Q: The target is the NusG-like N-terminal domain-containing protein from Dehalococcoides mccartyi.

Target sequence: MTVKQKNWYVVHTYSGHEERVRKGLEERIKSMDAEDDIERVVLPTEEEVEVKNGQRRTIRKKILPGYVLVQMNMNDKSWTIVRNTPGVTGL

Starting nanobody, numbered sequentially along the chain: QVQLQESGGGLVQAGGSLRLSCAVSGSISSIDLVGWYRQAPGKQREFVASITSSGITRYRDSVKGRFTISRDNAKNTVYLQMNSLKPEDTAVYYCNAARFSLRDGLTAREYWGQGTQVTVSS

Modelled complex:
Amino acid sequence: MTVKQKNWYVVHTYSGHEERVRKGLEERIKSMDAEDDIERVVLPTEEEVEVKNGQRRTIRKKILPGYVLVQMNMNDKSWTIVRNTPGVTGL
Amino acid sequence: QVQLQESGGGLVQAGGSLRLSCAVSGSISSIDLVGWYRQAPGKQREFVASITSSGITRYRDSVKGRFTISRDNAKNTVYLQMNSLKPEDTAVYYCNAARFSLRDGLTAREYWGQGTQVTVSS
């Protein structure tokens, strides 16, 4: 059975502020009792390939500057919470 | 290609503990986010907890302090330790995994397990 999820959105931030935005958004979700509207907040990364002792392996992904991913129902409440989070430049 | 297998559910008295496991086929390091959702009869599925590939955790407020999500990369497994269980925690618990790509706009691939029943008797 396929379970339908809330949509994912790209939140734009000042470069270098991604972790501050994530933490700030998490605090606002809690204080505004919005966890049923805004479910997950994730910093996007990329995979890097490393060669170690002649073996290829996938290593820790890097944070992509200026982006935070948010899974939420888009409505006036969730949009306002995200947009007013310090460090957010756009949605 | 990613398959998730939950285990560890069951019947427990209020105040008791259970540990749920989610075994991930393939390498868990290729998955950006693993988490747990739950659905009680007649209610919408709700988020419970998640852990990122870097180890950052998030919890639903009603379970914070009682539930702990963790991961073991060597075993490709994510755990949900549930303590101080309440009848309100009764639900089917689903493991969820997500992989993101931003190459051509945002793409999220999500994978779900079949669920494991947790029943907390009063």

A: All structures and effects on binding here are computed from modelled interfaces, not measured.

Q: What does I56V do? In the binder's CDR2, I56 grazes the target's E19 and R22.

A: Predicted affinity is essentially unchanged, so the starting design remains the running best. Valine brushes R22, and the missing methyl group probably contributed little.

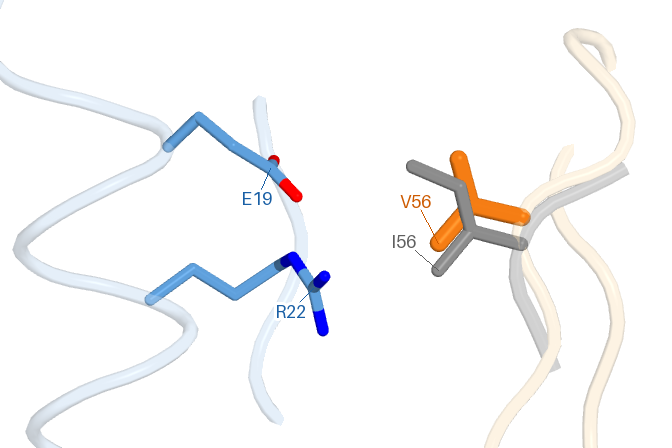
I56V near target E19 and R22, with the old side chain gray, the new one orange and target residues blue. Only one of the repeated predictions is pictured each time, with dashes for its possible hydrogen bonds; some don't hold up in repeat predictions, and the text doesn't count them.

Q: And S30L/E110A? S30 in CDR1 skims target E47 and K61. E110 in CDR3 hydrogen-bonds to target Q5, W8 and Q71 and forms a salt bridge with R40.

A: Predicted affinity is far lower, with no reliable pose. Losing the glutamate's polar network is a plausible cause, though S30L may contribute.

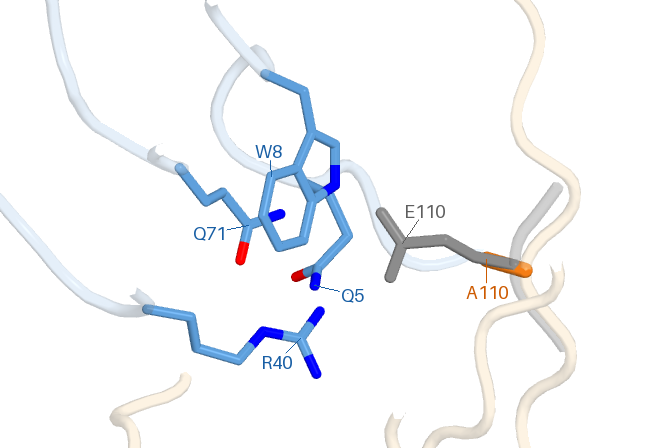
E110A overlaid on the earlier pose, with target Q5, W8, R40 and Q71.

Q: What about S54D/N96H? S54 in CDR2 has no stable contact, while N96 in CDR3 hydrogen-bonds to target R40.

A: This variant has much lower predicted affinity and no dependable placement. Histidine's ring may not reproduce the asparagine's bond, but either substitution could be responsible.

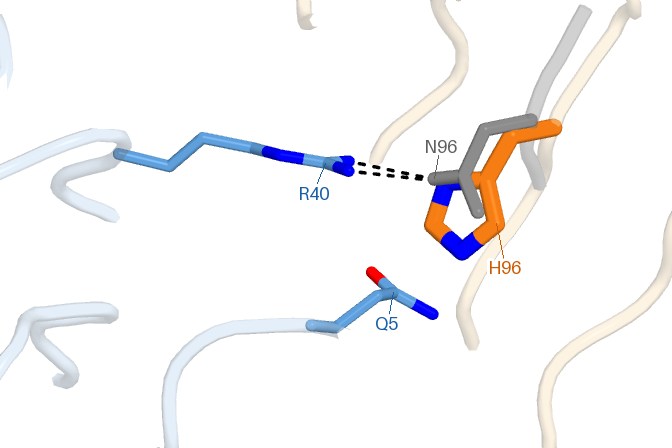
N96H beside target Q5 and R40.

Q: L102 in CDR3 rests against target P44 and L64. How does L102S fare?

A: Predicted affinity falls sharply, and the pose becomes uncertain. A small polar serine presumably cannot cover this hydrophobic patch.

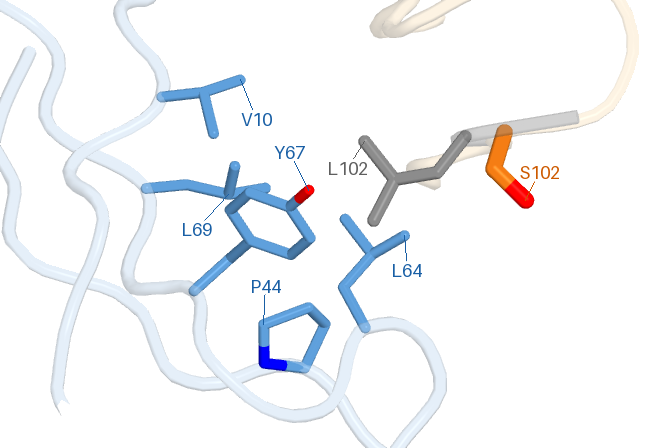
L102S among target V10, P44, L64, Y67 and L69.

Q: What happens with S29L/S54D? S29 in CDR1 brushes target K61, and S54 has no regular partner.

A: Predicted affinity holds level, and neither substitution is kept. L29 grazes target E47 and R60, and D54 grazes T45. Since D54 is tolerated here, N96H looks the likelier cause of the earlier loss.

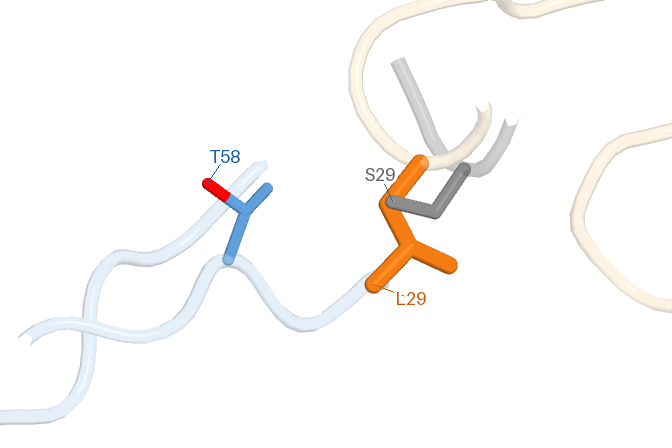
S29L near target T58.

Q: And S30N/N96G, changing the serine near target E47 and K61 and the asparagine bonded to R40?

A: Predicted affinity is much lower, without a trustworthy pose. Glycine has no side chain to reach R40, although the effect of S30N cannot be separated out.

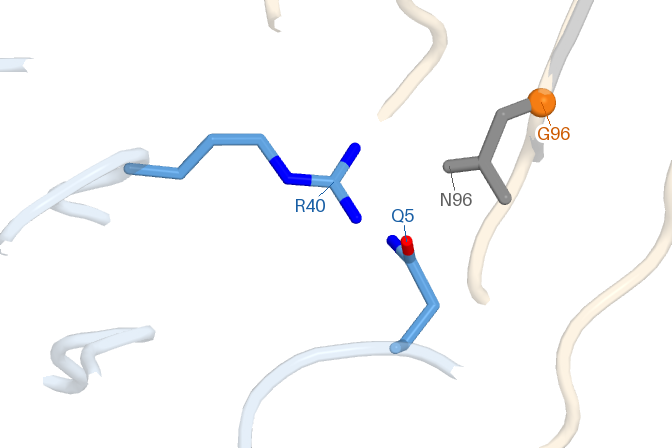
N96G overlaid on the earlier pose, with target Q5 and R40.

Q: What of I56N/R58H? I56 lightly touches target E19 and R22. R58, also in CDR2, lies against E26, forms a salt bridge with it and hydrogen-bonds to the E39 backbone.

A: The result is far lower predicted affinity and no settled placement. Histidine is shorter and mostly neutral, so it probably loses the salt bridge. I56N may also matter.

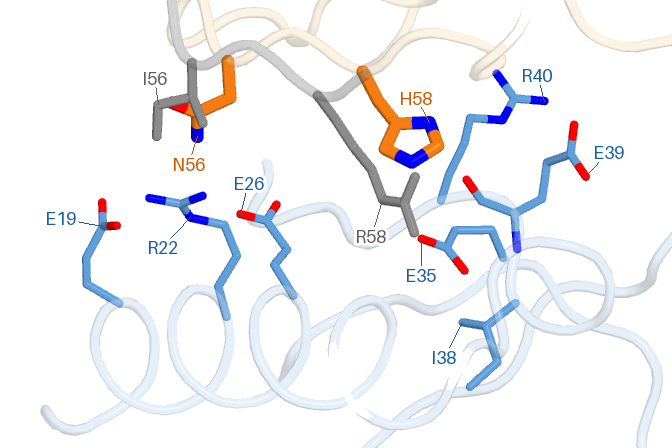
R58H and I56N with target E19, R22, E26, E35, I38, E39 and R40.

Q: How does N96K do alone, replacing the hydrogen-bond partner of target R40?

A: Predicted affinity drops steeply, and no convincing pose emerges. This position therefore matters by itself. Lysine may be too long for the space, and it brings a positive charge toward R40.

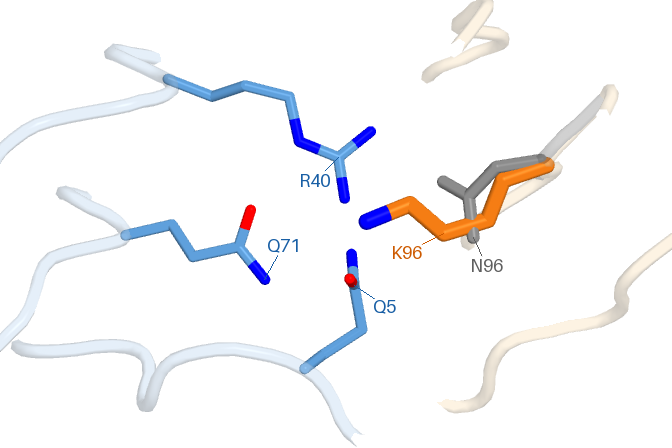
N96K overlaid on the earlier pose, with target Q5, R40 and Q71.

Q: And L33V/S54T/I56V/F100W? L33 in CDR1 contacts target W8, R40 and V42. S54 is free, I56 skims E19 and R22, and F100 in CDR3 lies against W8 and L69.

A: Predicted affinity is about the same, so the running best stands. V33 keeps only V42, T54 brushes T45, V56 meets R22, and W100 covers W8, V42 and L69. Elsewhere contacts form and break, with binder L102 leaving target P44, for example. Gains and losses may cancel.

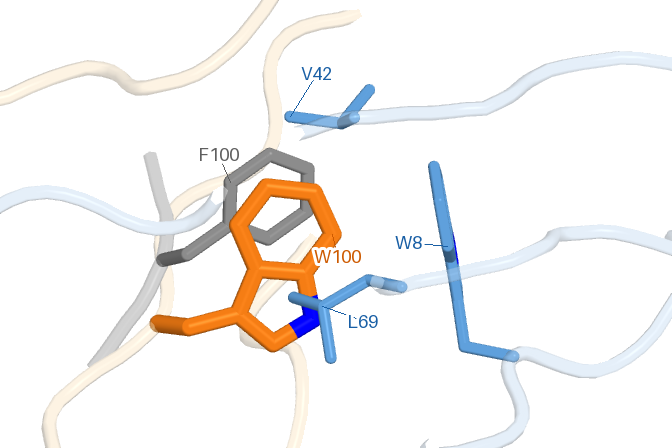
F100W against target W8, V42 and L69.

Q: What about S29T/S50R/F100L/L106G? S29 grazes target K61, and S50 in CDR2 grazes R40. F100 contacts W8 and L69, while L106 in CDR3 sits on W8, Y9, V10 and L69.

A: Predicted affinity is far lower, and the placement is unreliable. Stripping hydrophobic bulk from CDR3 could explain it, as could putting an arginine near target R40.

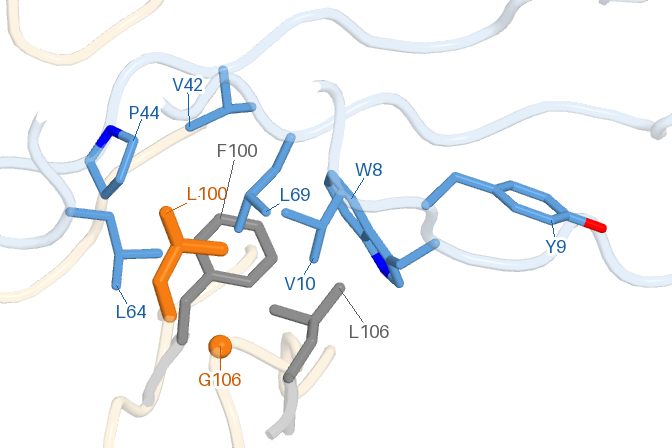
F100L and L106G with target W8, Y9, V10, V42, P44, L64 and L69.

Q: And F100Y/L102D, where F100 touches target W8 and L69, and L102 touches P44 and L64?

A: The pair gives much lower predicted affinity and no clear pose. Aspartate, like serine, probably suits the hydrophobic patch poorly. The tyrosine's share is unknown.

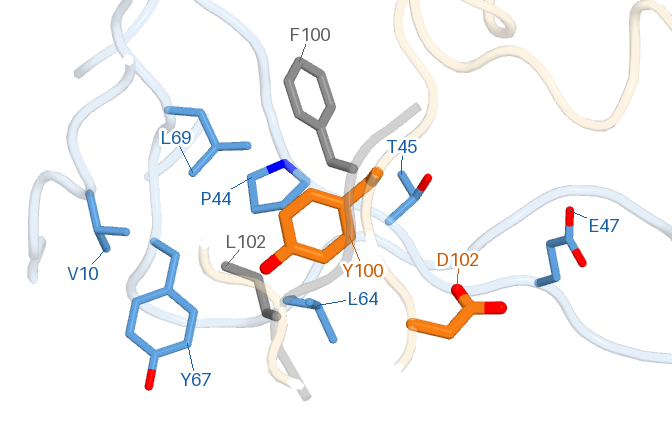
F100Y and L102D overlaid on the earlier pose, with target V10, P44, T45, E47, L64, Y67 and L69.

Q: What does N96M/A108T do? N96 bonds to target R40, and A108 in CDR3 nestles against W8.

A: Predicted affinity is far lower, again without a dependable pose. Methionine lacks the amide that bonds to R40, and threonine may crowd W8. Large losses accompany histidine, glycine, lysine and methionine at 96, suggesting that asparagine's size and polarity both count.

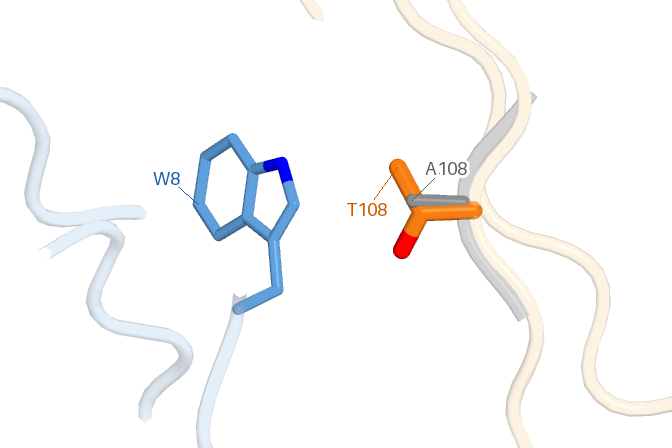
A108T overlaid on the earlier pose, beside target W8.

Q: And R58D, replacing the arginine that pairs with target E26 and bonds to the E39 backbone?

A: Predicted affinity is lower, and the pose is uncertain. Reversing the charge probably turns attraction to E26 into repulsion.

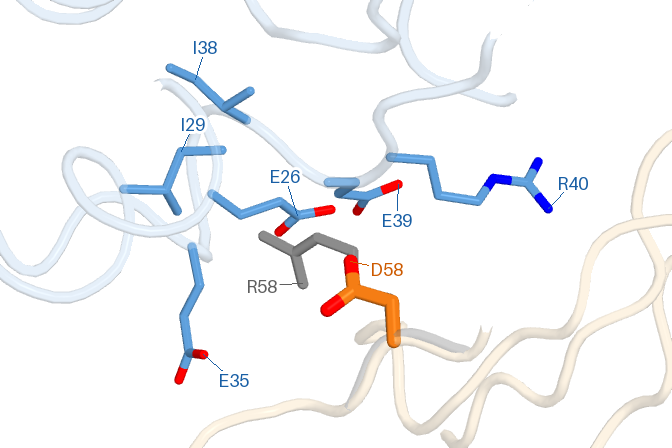
R58D overlaid on the earlier pose, with target E26, I29, E35, I38, E39 and R40.

Q: What about S53P/R58K? S53 in CDR2 just reaches the target's R60, and R58 holds E26 and the E39 backbone.

A: Predicted affinity is higher, and this variant becomes the running best. Lysine preserves the arginine's contacts, consistent with a need for a long, positive side chain. P53 rests against target R60 and may stiffen the loop. Binder Y37 also packs more closely with target E39, while binder L102 leaves P44. Neither substitution can be credited alone.

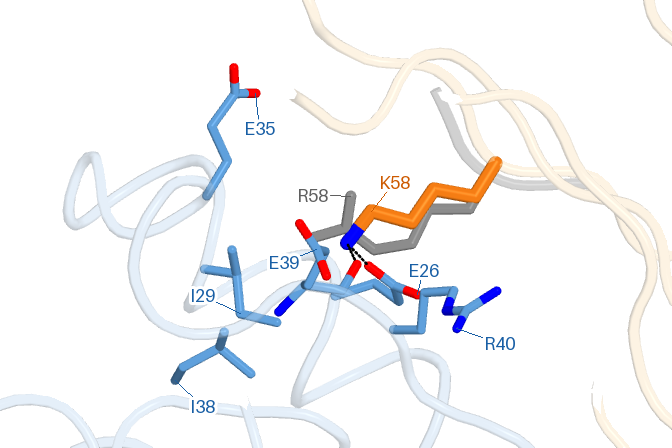
R58K with target E26, I29, E35, I38, E39 and R40.

Q: On that background, what does A98V do? A98 in CDR3 has no lasting target contact.

A: It gives higher predicted affinity and is carried forward. Valine reaches target W8, probably filling a small gap beside the ring.

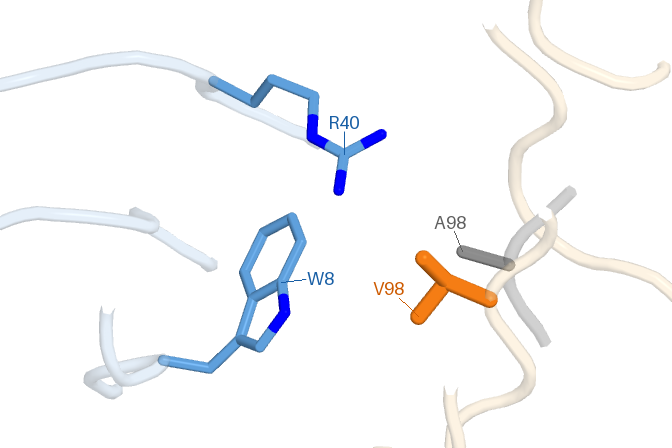
A98V near target W8 and R40.

Q: And L33A/I56V/L102F/D104G? L33 contacts target W8, R40 and V42, I56 brushes R22, and L102 now rests only on L64. D104 in CDR3 has no stable partner.

A: Predicted affinity is higher, making this the running best. F102 spreads across target P44, I63, L64 and L69, and V56 settles against R22. A33 only grazes R40 and V42, G104 stays free, and binder T52 gains contact with V42. Fuller coverage of the hydrophobic patch is a plausible reason, though L102F is not isolated.

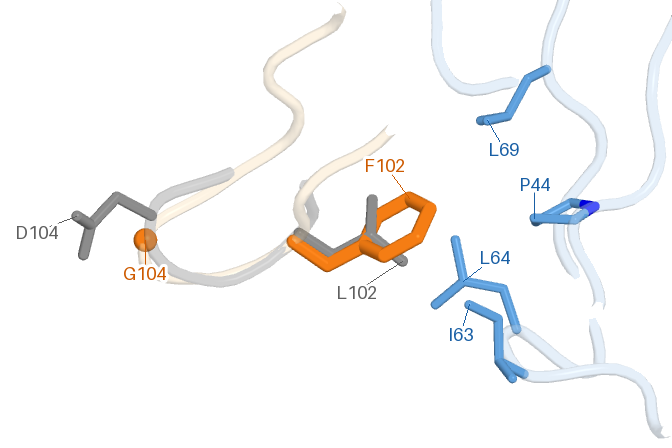
L102F against target P44, I63, L64 and L69.

Q: What about P53D/F100Y? P53 leans on target R60, and F100 on W8, V42 and L69.

A: Predicted affinity is far lower, with no reliable pose, so the running best stays. Tyrosine's hydroxyl may be unwelcome in this hydrophobic site, or losing proline may loosen CDR2. Both variants containing F100Y lose heavily, but each carries another substitution.

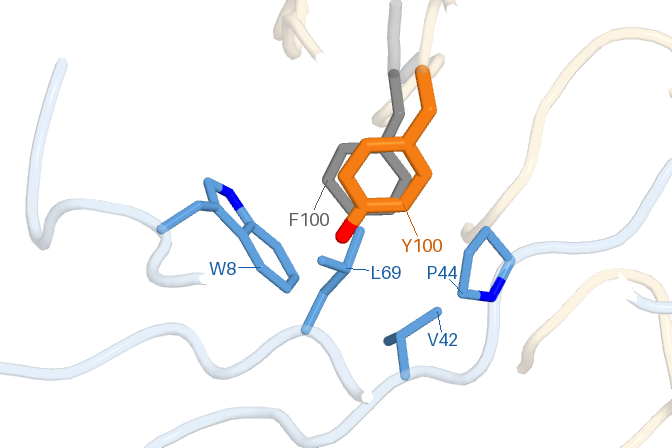
F100Y overlaid on the earlier pose, with target W8, V42, P44 and L69.

Q: Which design is best overall?

A: The one carrying L33A/S53P/I56V/R58K/A98V/L102F/D104G. Its predicted affinity is far higher than the starting design's, and its interface is modelled with confidence.

Final sequence: QVQLQESGGGLVQAGGSLRLSCAVSGSISSIDAVGWYRQAPGKQREFVASITPSGVTKYRDSVKGRFTISRDNAKNTVYLQMNSLKPEDTAVYYCNAVRFSFRGGLTAREYWGQGTQVTVSS

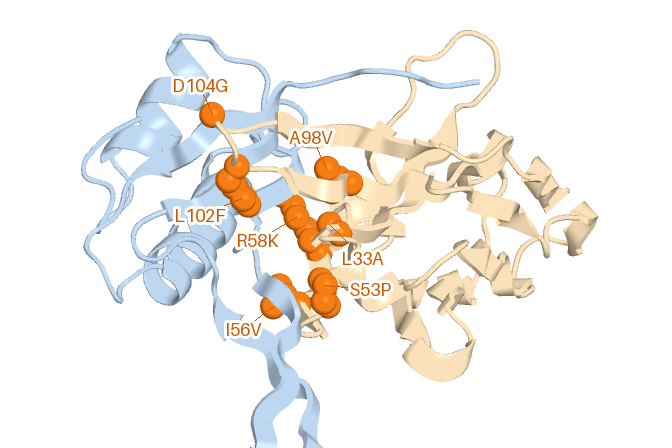
The final complex, with the target pale blue, the binder pale orange and side chains that differ from the start as orange spheres.

Q: What does this target want from a binder?

A: The predictions favor hydrophobic CDR3 side chains over target W8, V10, V42, P44, I63, L64 and L69. That means valine at binder position 98, phenylalanine at 100, a large nonpolar residue at 102, leucine at 106 and alanine at 108.

They also favor polar partners for target R40, namely binder N96 and E110, and lysine or arginine at 58 facing target E26. Framework Y37, R45, F47 and R60 add contacts, though no variant tests them. Binder positions 33, 54 and 56 tolerate some change.

The clearest things to avoid are serine at 102, lysine at 96 and aspartate at 58. Combined substitutions also caution against other replacements of N96, aspartate at 102, tyrosine at 100 and stripping the side chains from L106 or E110.